# Editing a nanobody against RecG

RecG is an ATP-dependent DNA helicase. Our target, possibly a single domain of it, comes from Actinomycetota. The site combines strands and loops near both ends of the sequence with parts of its middle.

Target: MTATDAVTTRKAWTPIGQVKTRAVETTGGRISYIEVSPHDAPARLTMRVVDPSGAIDCIFLGRRLIAGLEPGATVGVEGRVAPGDDVQVMFNPRYELRLA

Starting nanobody: QVQLQESGGGLVQAGGSLRLSCAASGRSIRYSEIGWYRQAPGKERELVATISGDGNTYYADSVRGRFTIARDNAKNTVYLQMNSLNPEDTAVYYCNAFLFDDDEDGLADYWGQGTQVTVSS

Here is the predicted structure of the unmutated complex.
């Protein structure tokens, strides 16, 4: 018997333009911008993630700073997709950043 | 490829403590979400605790205040300190890493083989 590798559950990215509302989706792309709530408002950080098919907003409630989440970075996200005003949104997704 | 190795499980009396370790090899987990899950006989696997890439922690209500998750990046290892154990904590404990998929654009959950924790009354 050879050494045992970690058991995996693969989650291919769904193109952002194809994610479906009220579903858990795994998607990703490049962070195009970060928006942070004003000091006198409840804390929230919004990152807009883009790929060739569209954009999605990932909103972290209760946070204004998450190390490594910066424009230009590549990020993968997983979470429940909800309708948004401009683009669809994910609240408090799981995320993973691409290291250089 | 990443490999996750859990250790530190065993038999302990109620009220006791154990420290579980999850050592990763093959890839750095320094900036990645790592979690501990557990599965008792006849139950579904449930989340116990997570630590995010930036150090933010989460605990299931059933373990809050008794368990502590911590990261040691120098050893590429995440720990679960379990105090005030009771028989309801008996389960196989699994380490989970949420990482980019090696082979394709995408993400993957990687799992260890599990370590048995048994708490006797």
């Amino acid at each position: 018997m050879t050494a045992t590798d970690a058991v995996t559950t693969r989650k291919a990215w769904t193109p952002i333009g194809q994610v479906k509302t009220r579903a858990v989706e795994t998607t990703g792309g490049r962070i195009s911008y970060i928006e942070v709530s004003p000091h006198d408002a409840p804390a929230r950080l919004t990152m807009r993630v883009v790929d060739p098919s569209g954009a999605i907003d990932c909103i972290f409630l209760g946070r204004r700073l998450i190390a490594g989440l910066e424009p230009g970075a590549t990020v993968g996200v997983e979470g429940r997709v909800a309708p948004g005003d401009d683009v669809q949104v994910m609240f408090n997704p799981r995320y993973e950043l691409r290291l250089a | 490829q990443v490999q996750l190795q859990e250790s530190g499980g065993g038999l302990v009396q109620a009220g006791g403590s154990l420290r579980l370790s999850c050592a990763a090899s093959g890839r750095s987990i320094r900036y990645s979400e790592i979690g501990w899950y557990r599965q008792a006989p006849g139950k579904e696997r449930e989340l116990v605790a997570t630590i995010s890439g930036d150090g933010n922690t989460y605990y299931a209500d059933s373990v809050r205040g008794r368990f502590t998750i911590a990261r040691d990046n120098a050893k590429n290892t995440v720990y679960l300190q379990m105090n005030s154990l009771n028989p309801e904590d008996t389960a196989v404990y699994y380490c989970n890493a949420f990482l980019f998929d090696d082979d394709e654009d995408g993400l993957a959950d990687y799992w260890g083989q599990g370590t048995q924790v048994t708490v006797s009354s």

All structures and binding effects here are computed, not measured. Numbering is sequential along each chain, without an antibody scheme. Each variant is built on, and compared with, the best design so far: the baseline.

## D109Y

Problem: Binder Asp109, in CDR3, forms salt bridges with target Lys11 and Arg94 and a backbone hydrogen bond with Thr9. Does D109Y qualify as an improvement?

Solution: It doesn't; predicted binding falls sharply, and no reliable pose emerges. Neutral, bulky tyrosine probably cannot replace an acid between positive charges.

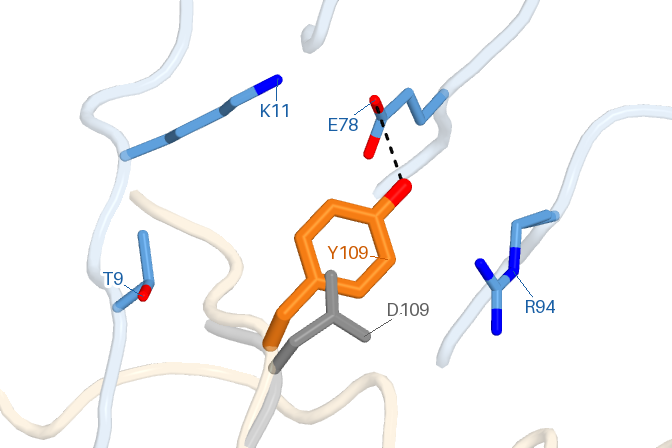
D109Y (old side chain gray, new orange) with target Thr9, Lys11, Glu78 and Arg94 (blue). Only one of the repeated predictions is pictured each time, with dashes for its possible hydrogen bonds; only those that persist from model to model count as bonds in the text.

## L107P

Problem: Binder Leu107, in CDR3, touches target Thr26, Gly76, Val77 and Glu96 and pairs backbones with Lys11. Would L107P leave binding unaffected?

Solution: No, predicted binding drops steeply, leaving the pose uncertain. Proline lacks an amide hydrogen, so it likely disrupts the pairing as well as the packing.

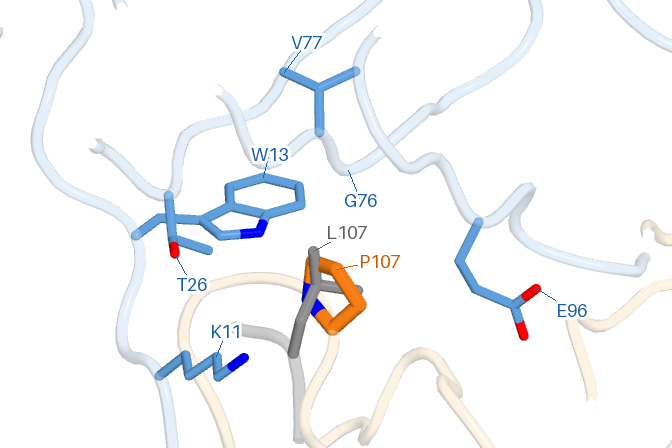
L107P overlaid on the baseline pose, with target Lys11, Thr26 and Val77.

## F98L and D101T

Problem: In CDR3, binder Phe98 rests against target Arg94 and Tyr95, while binder Asp101 salt-bridges target Arg10. Do F98L and D101T improve or worsen binding?

Solution: They improve predicted binding, and this variant becomes the baseline. Leu98 keeps the same neighbors, and Thr101 touches Arg10 without the bridge. The binder's N-terminus gains contacts with target Ala3, Asp5 and Ala6, which may explain the gain, though neither edit can be credited alone.

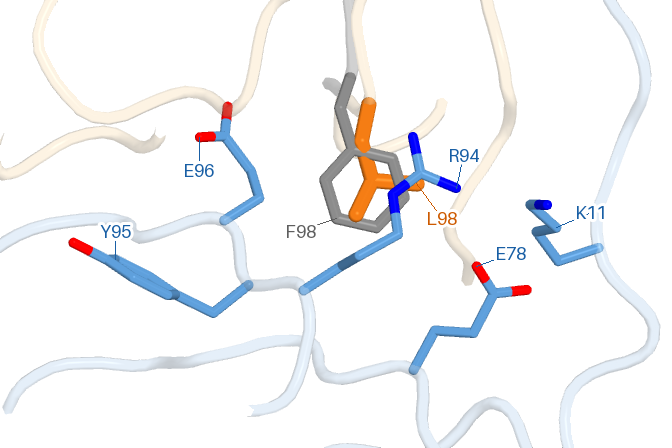
F98L with target Lys11, Arg94 and Tyr95.

## D105Y and Y110I

Problem: In CDR3, binder Asp105 salt-bridges target Arg10, and binder Tyr110 touches target Ala6 and Thr8. Are D105Y and Y110I beneficial?

Solution: No, they are predicted to be very detrimental. Tyr105 trades the bridge for packing and a backbone bond with target Trp13, Ile110 keeps only Thr8, and the binder's new N-terminal contacts vanish. These losses plausibly outweigh the gain.

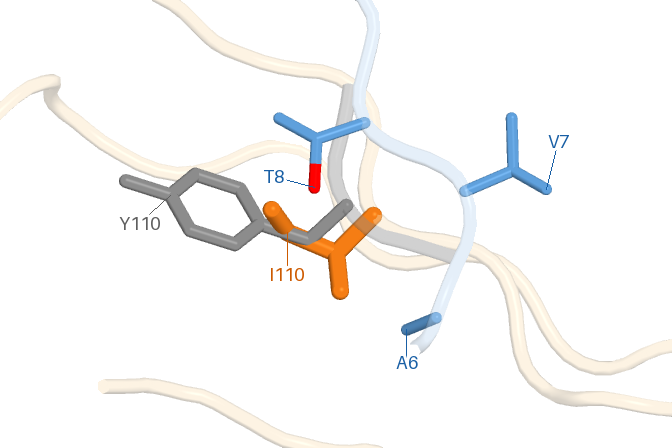
Y110I with target Ala6, Val7 and Thr8.

## D103Q and D109Y

Problem: Binder Asp103, in CDR3, pairs with target Arg10, as binder Asp109 does with target Lys11 and Arg94. Do D103Q and D109Y earn a place?

Solution: They don't; predicted binding plunges, with no dependable pose. D109Y was damaging alone and could explain this, leaving the effect of D103Q unknown.

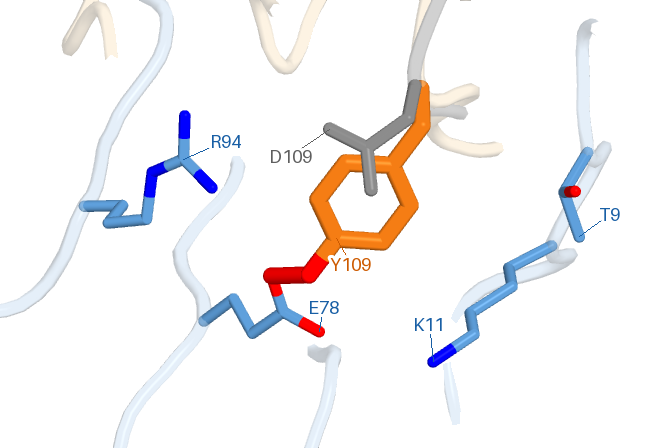
D109Y with target Thr9, Lys11 and Arg94.

## L99R and L107Y

Problem: In CDR3, binder Leu99 grazes target Glu96, while binder Leu107 nestles among target Trp13, Thr26, Val77 and their neighbors. Would L99R and L107Y leave binding unchanged?

Solution: No, modelled binding is far weaker, and the nanobody cannot be placed reliably. Tyrosine may crowd the patch, or arginine may unsettle the loop.

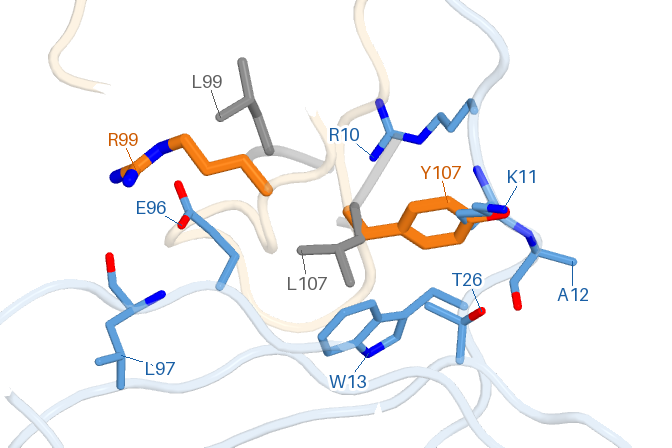
L107Y and L99R overlaid on the baseline pose, with target Trp13, Thr26 and Glu96.

## F100Y and L107T

Problem: Binder Phe100, in CDR3, covers target Val75, Gly76, Glu96 and Leu97, adjoining the patch under binder Leu107. Do F100Y and L107T help or hurt?

Solution: They hurt predicted binding badly, and no convincing pose results. Both add hydroxyls, which may suit this largely nonpolar surface poorly.

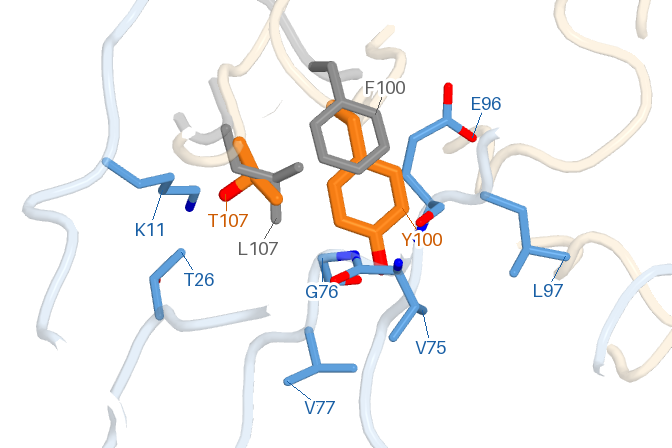
L107T and F100Y overlaid on the baseline pose, with target Val75, Val77 and Leu97.

## E33S

Problem: Binder Glu33, in CDR1, lies against target Arg94 in a salt bridge. Is E33S beneficial?

Solution: No, it is predicted to be detrimental. The nanobody adopts another pose, with Ser33 against target Arg30. The bridge probably helps set the original orientation.

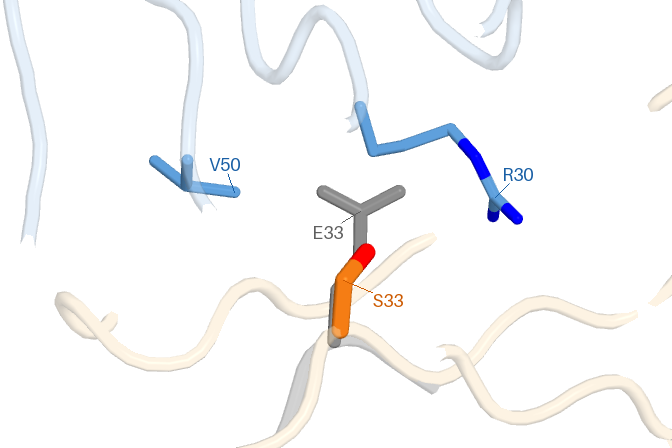
E33S, with the old binder overlaid on the new pose, near target Arg30 and Val50.

## Y31D and D54N

Problem: Binder Tyr31, in CDR1, contacts target Ala67, Leu97 and Leu99. Binder Asp54, in CDR2, touches target Ile66 and salt-bridges Arg63. Do Y31D and D54N qualify as an improvement?

Solution: They don't; predicted binding falls heavily. In a changed pose, Asp31 only brushes target Pro52, and Asn54 has no lasting partner. Lost nonpolar packing, lost charge pairing or both could be responsible.

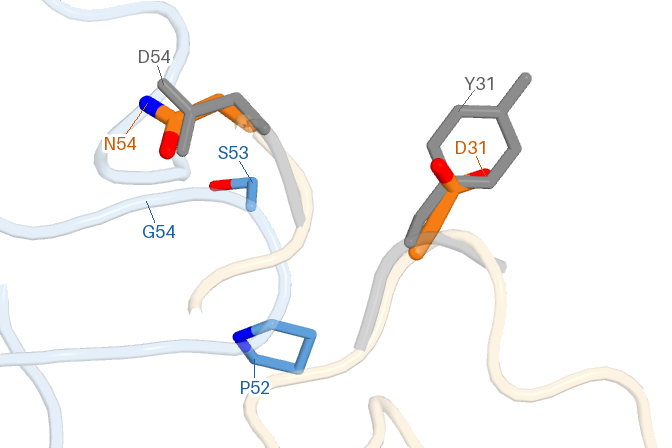
Y31D and D54N, with the old binder overlaid on the new pose, near target Pro52, Ser53 and Gly54.

## Y31F and T101V

Problem: Binder Tyr31 meets target Ala67, Leu97 and Leu99, and binder Thr101 meets target Arg10. Would removing their hydroxyls with Y31F and T101V leave binding unaffected?

Solution: No, predicted binding drops greatly. Val101 still touches Arg10, but Phe31 keeps only target Leu99, and the binder's N-terminus loses packing. Either hydroxyl may help position its loop.

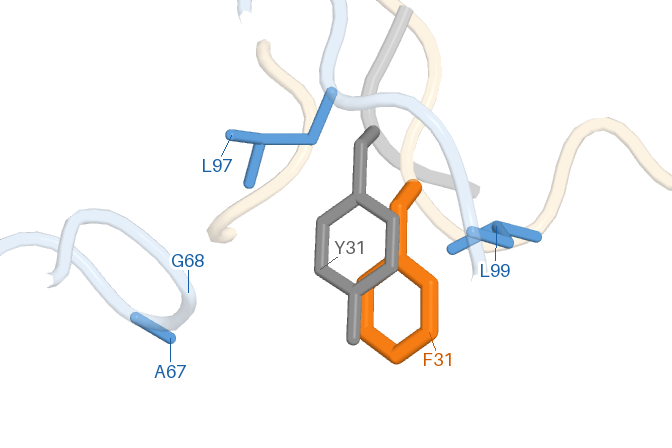
Y31F with target Ala67, Leu97 and Leu99.

## T101D and D109A

Problem: Binder Thr101 touches target Arg10, and binder Asp109 bridges target Lys11 and Arg94. Do T101D and D109A improve or worsen binding?

Solution: They worsen predicted binding severely, leaving no trustworthy pose. The starting design accommodates Asp101, so D109A is the likelier cause. Net charge is unchanged, suggesting that the acid's location matters.

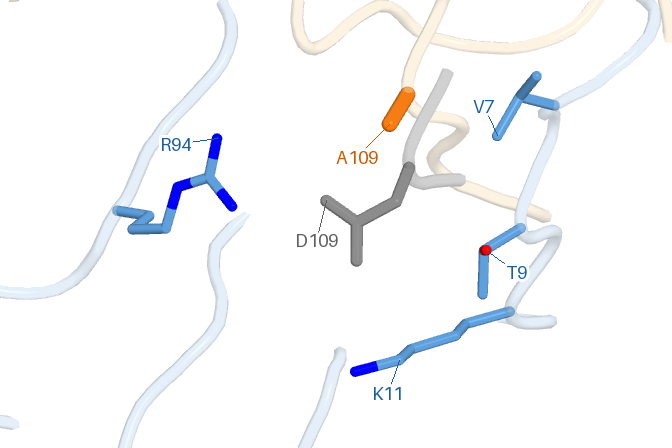
D109A with target Thr9, Lys11 and Arg94.

## E104Y

Problem: Binder Glu104, in CDR3, forms a salt bridge with target Arg98. Can E104Y be called beneficial?

Solution: No, it weakens modelled binding. Tyr104 lies against Arg98, and the binder loses N-terminal contacts. Packing a ring against this arginine seems a poor exchange for pairing with its charge.

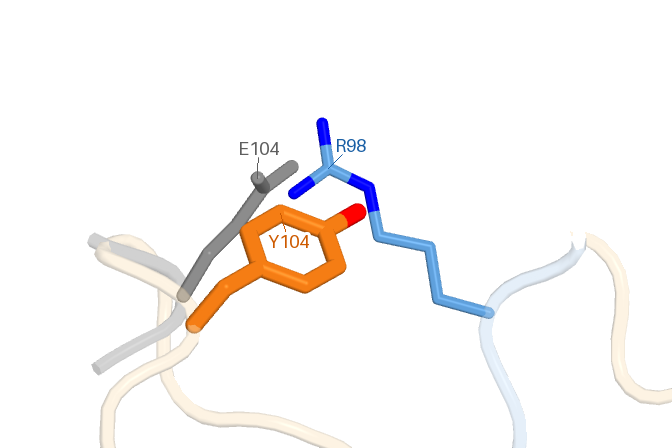
E104Y with target Arg98.

## Y31F

Problem: Binder Tyr31 sits against target Ala67, Leu97 and Leu99. Is Y31F alone worth keeping?

Solution: It isn't; predicted binding goes down. Phe31 retains those neighbors, so its contacts don't explain the decline. The drop is larger with T101V included, suggesting that valine carries its own cost.

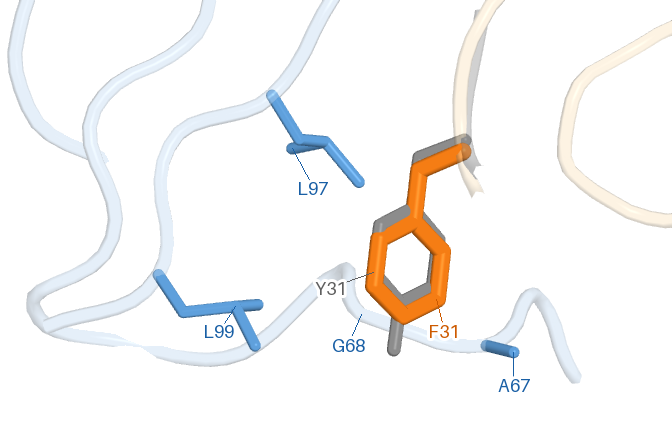
Y31F with target Ala67, Gly68, Leu97 and Leu99.

## S52E

Problem: Binder Ser52, in CDR2, only just reaches target Arg63. Would S52E leave binding as it is?

Solution: No, predicted binding rises, and this variant becomes the baseline. Glu52 forms a salt bridge with Arg63, joining binder Asp54. Its added reach and charge probably outweigh some packing lost at binder Tyr31.

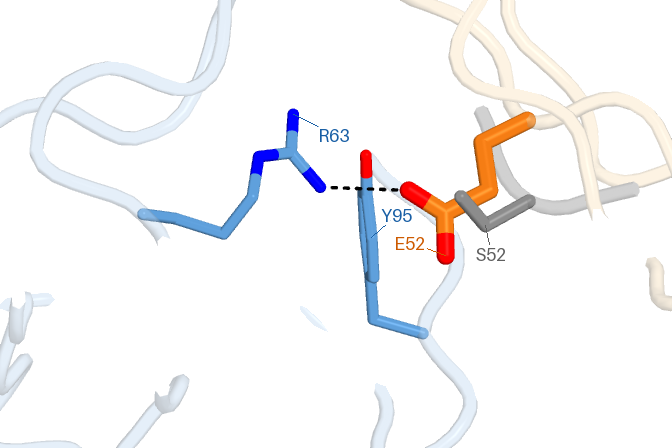
S52E with target Arg63 and Tyr95.

## D105E and A108D

Problem: In CDR3, binder Asp105 salt-bridges target Arg10, and binder Ala108 skims target Thr9, Arg10 and Lys11. Do D105E and A108D help or hurt?

Solution: They hurt predicted binding greatly. Glu105 loses the bridge and merely grazes target Ala12 and Trp13, while binder Asp108 contacts Thr9. The backbone bond between binder Val2 and target Ala6 also goes. Acids here may need the right geometry as well as charge.

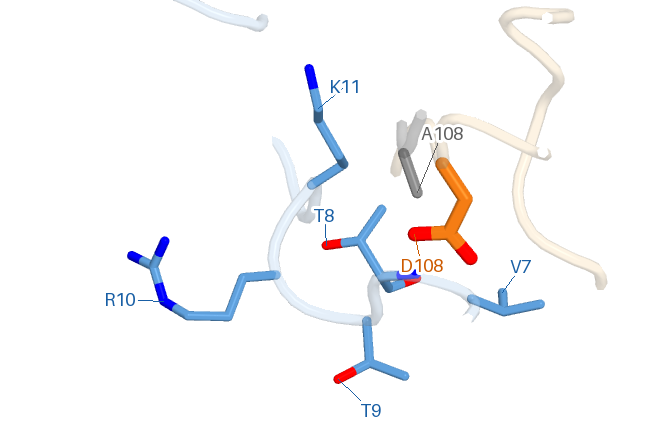
A108D with target Thr9, Arg10 and Lys11.

## L99R

Problem: Binder Leu99 makes only glancing contact with target Glu96. Is L99R alone beneficial?

Solution: No, it is predicted to be highly detrimental, with no credible pose. So faint a contact cannot explain this; perhaps leucine supports the shape of CDR3. This edit could also account for the earlier result with L107Y.

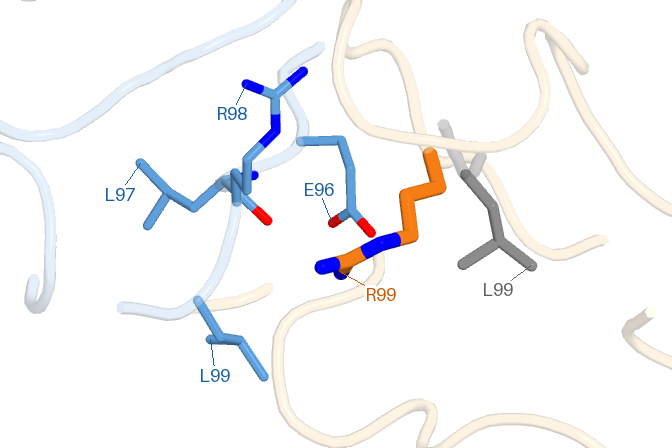
L99R overlaid on the baseline pose, with target Glu96, Leu97 and Arg98.

## The design with S52E, F98L and D101T

The best design carries S52E, F98L and D101T. It is predicted to bind far better than the start, with a confidently modelled interface.

Final sequence: QVQLQESGGGLVQAGGSLRLSCAASGRSIRYSEIGWYRQAPGKERELVATIEGDGNTYYADSVRGRFTIARDNAKNTVYLQMNSLNPEDTAVYYCNALLFTDDEDGLADYWGQGTQVTVSS

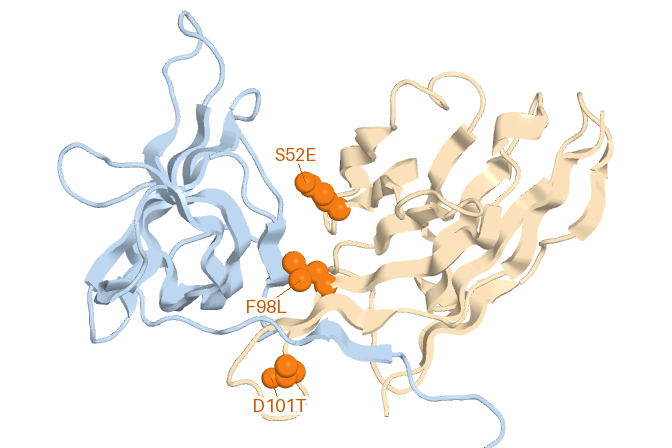
The final complex, with the target pale blue, the binder pale orange and the side chains from S52E, F98L and D101T as orange spheres.

## What this target wants

The predictions favor well-placed acids facing the target's basic residues. Binder Asp109 pairs with target Lys11 and Arg94, Glu33 with target Arg94, Glu52 and Asp54 with target Arg63, and Glu104 with target Arg98. Binder Asp103 and Asp105 meet target Arg10, though neither is tested alone.

They also favor a CDR3 that runs along the target's first strand, with backbone bonds from binder Leu107, Asp109 and Trp111. Nonpolar Phe100 and Leu107 on the binder cover the surface around target Gly76. Elsewhere on the binder, the preference is for tyrosine at 31, leucine at 99, and Leu98 together with Thr101.

The predictions argue against neutralizing binder positions 33, 104 or 109, and against proline at 107 or arginine at 99. Even a conservative edit such as Y31F can cost predicted binding.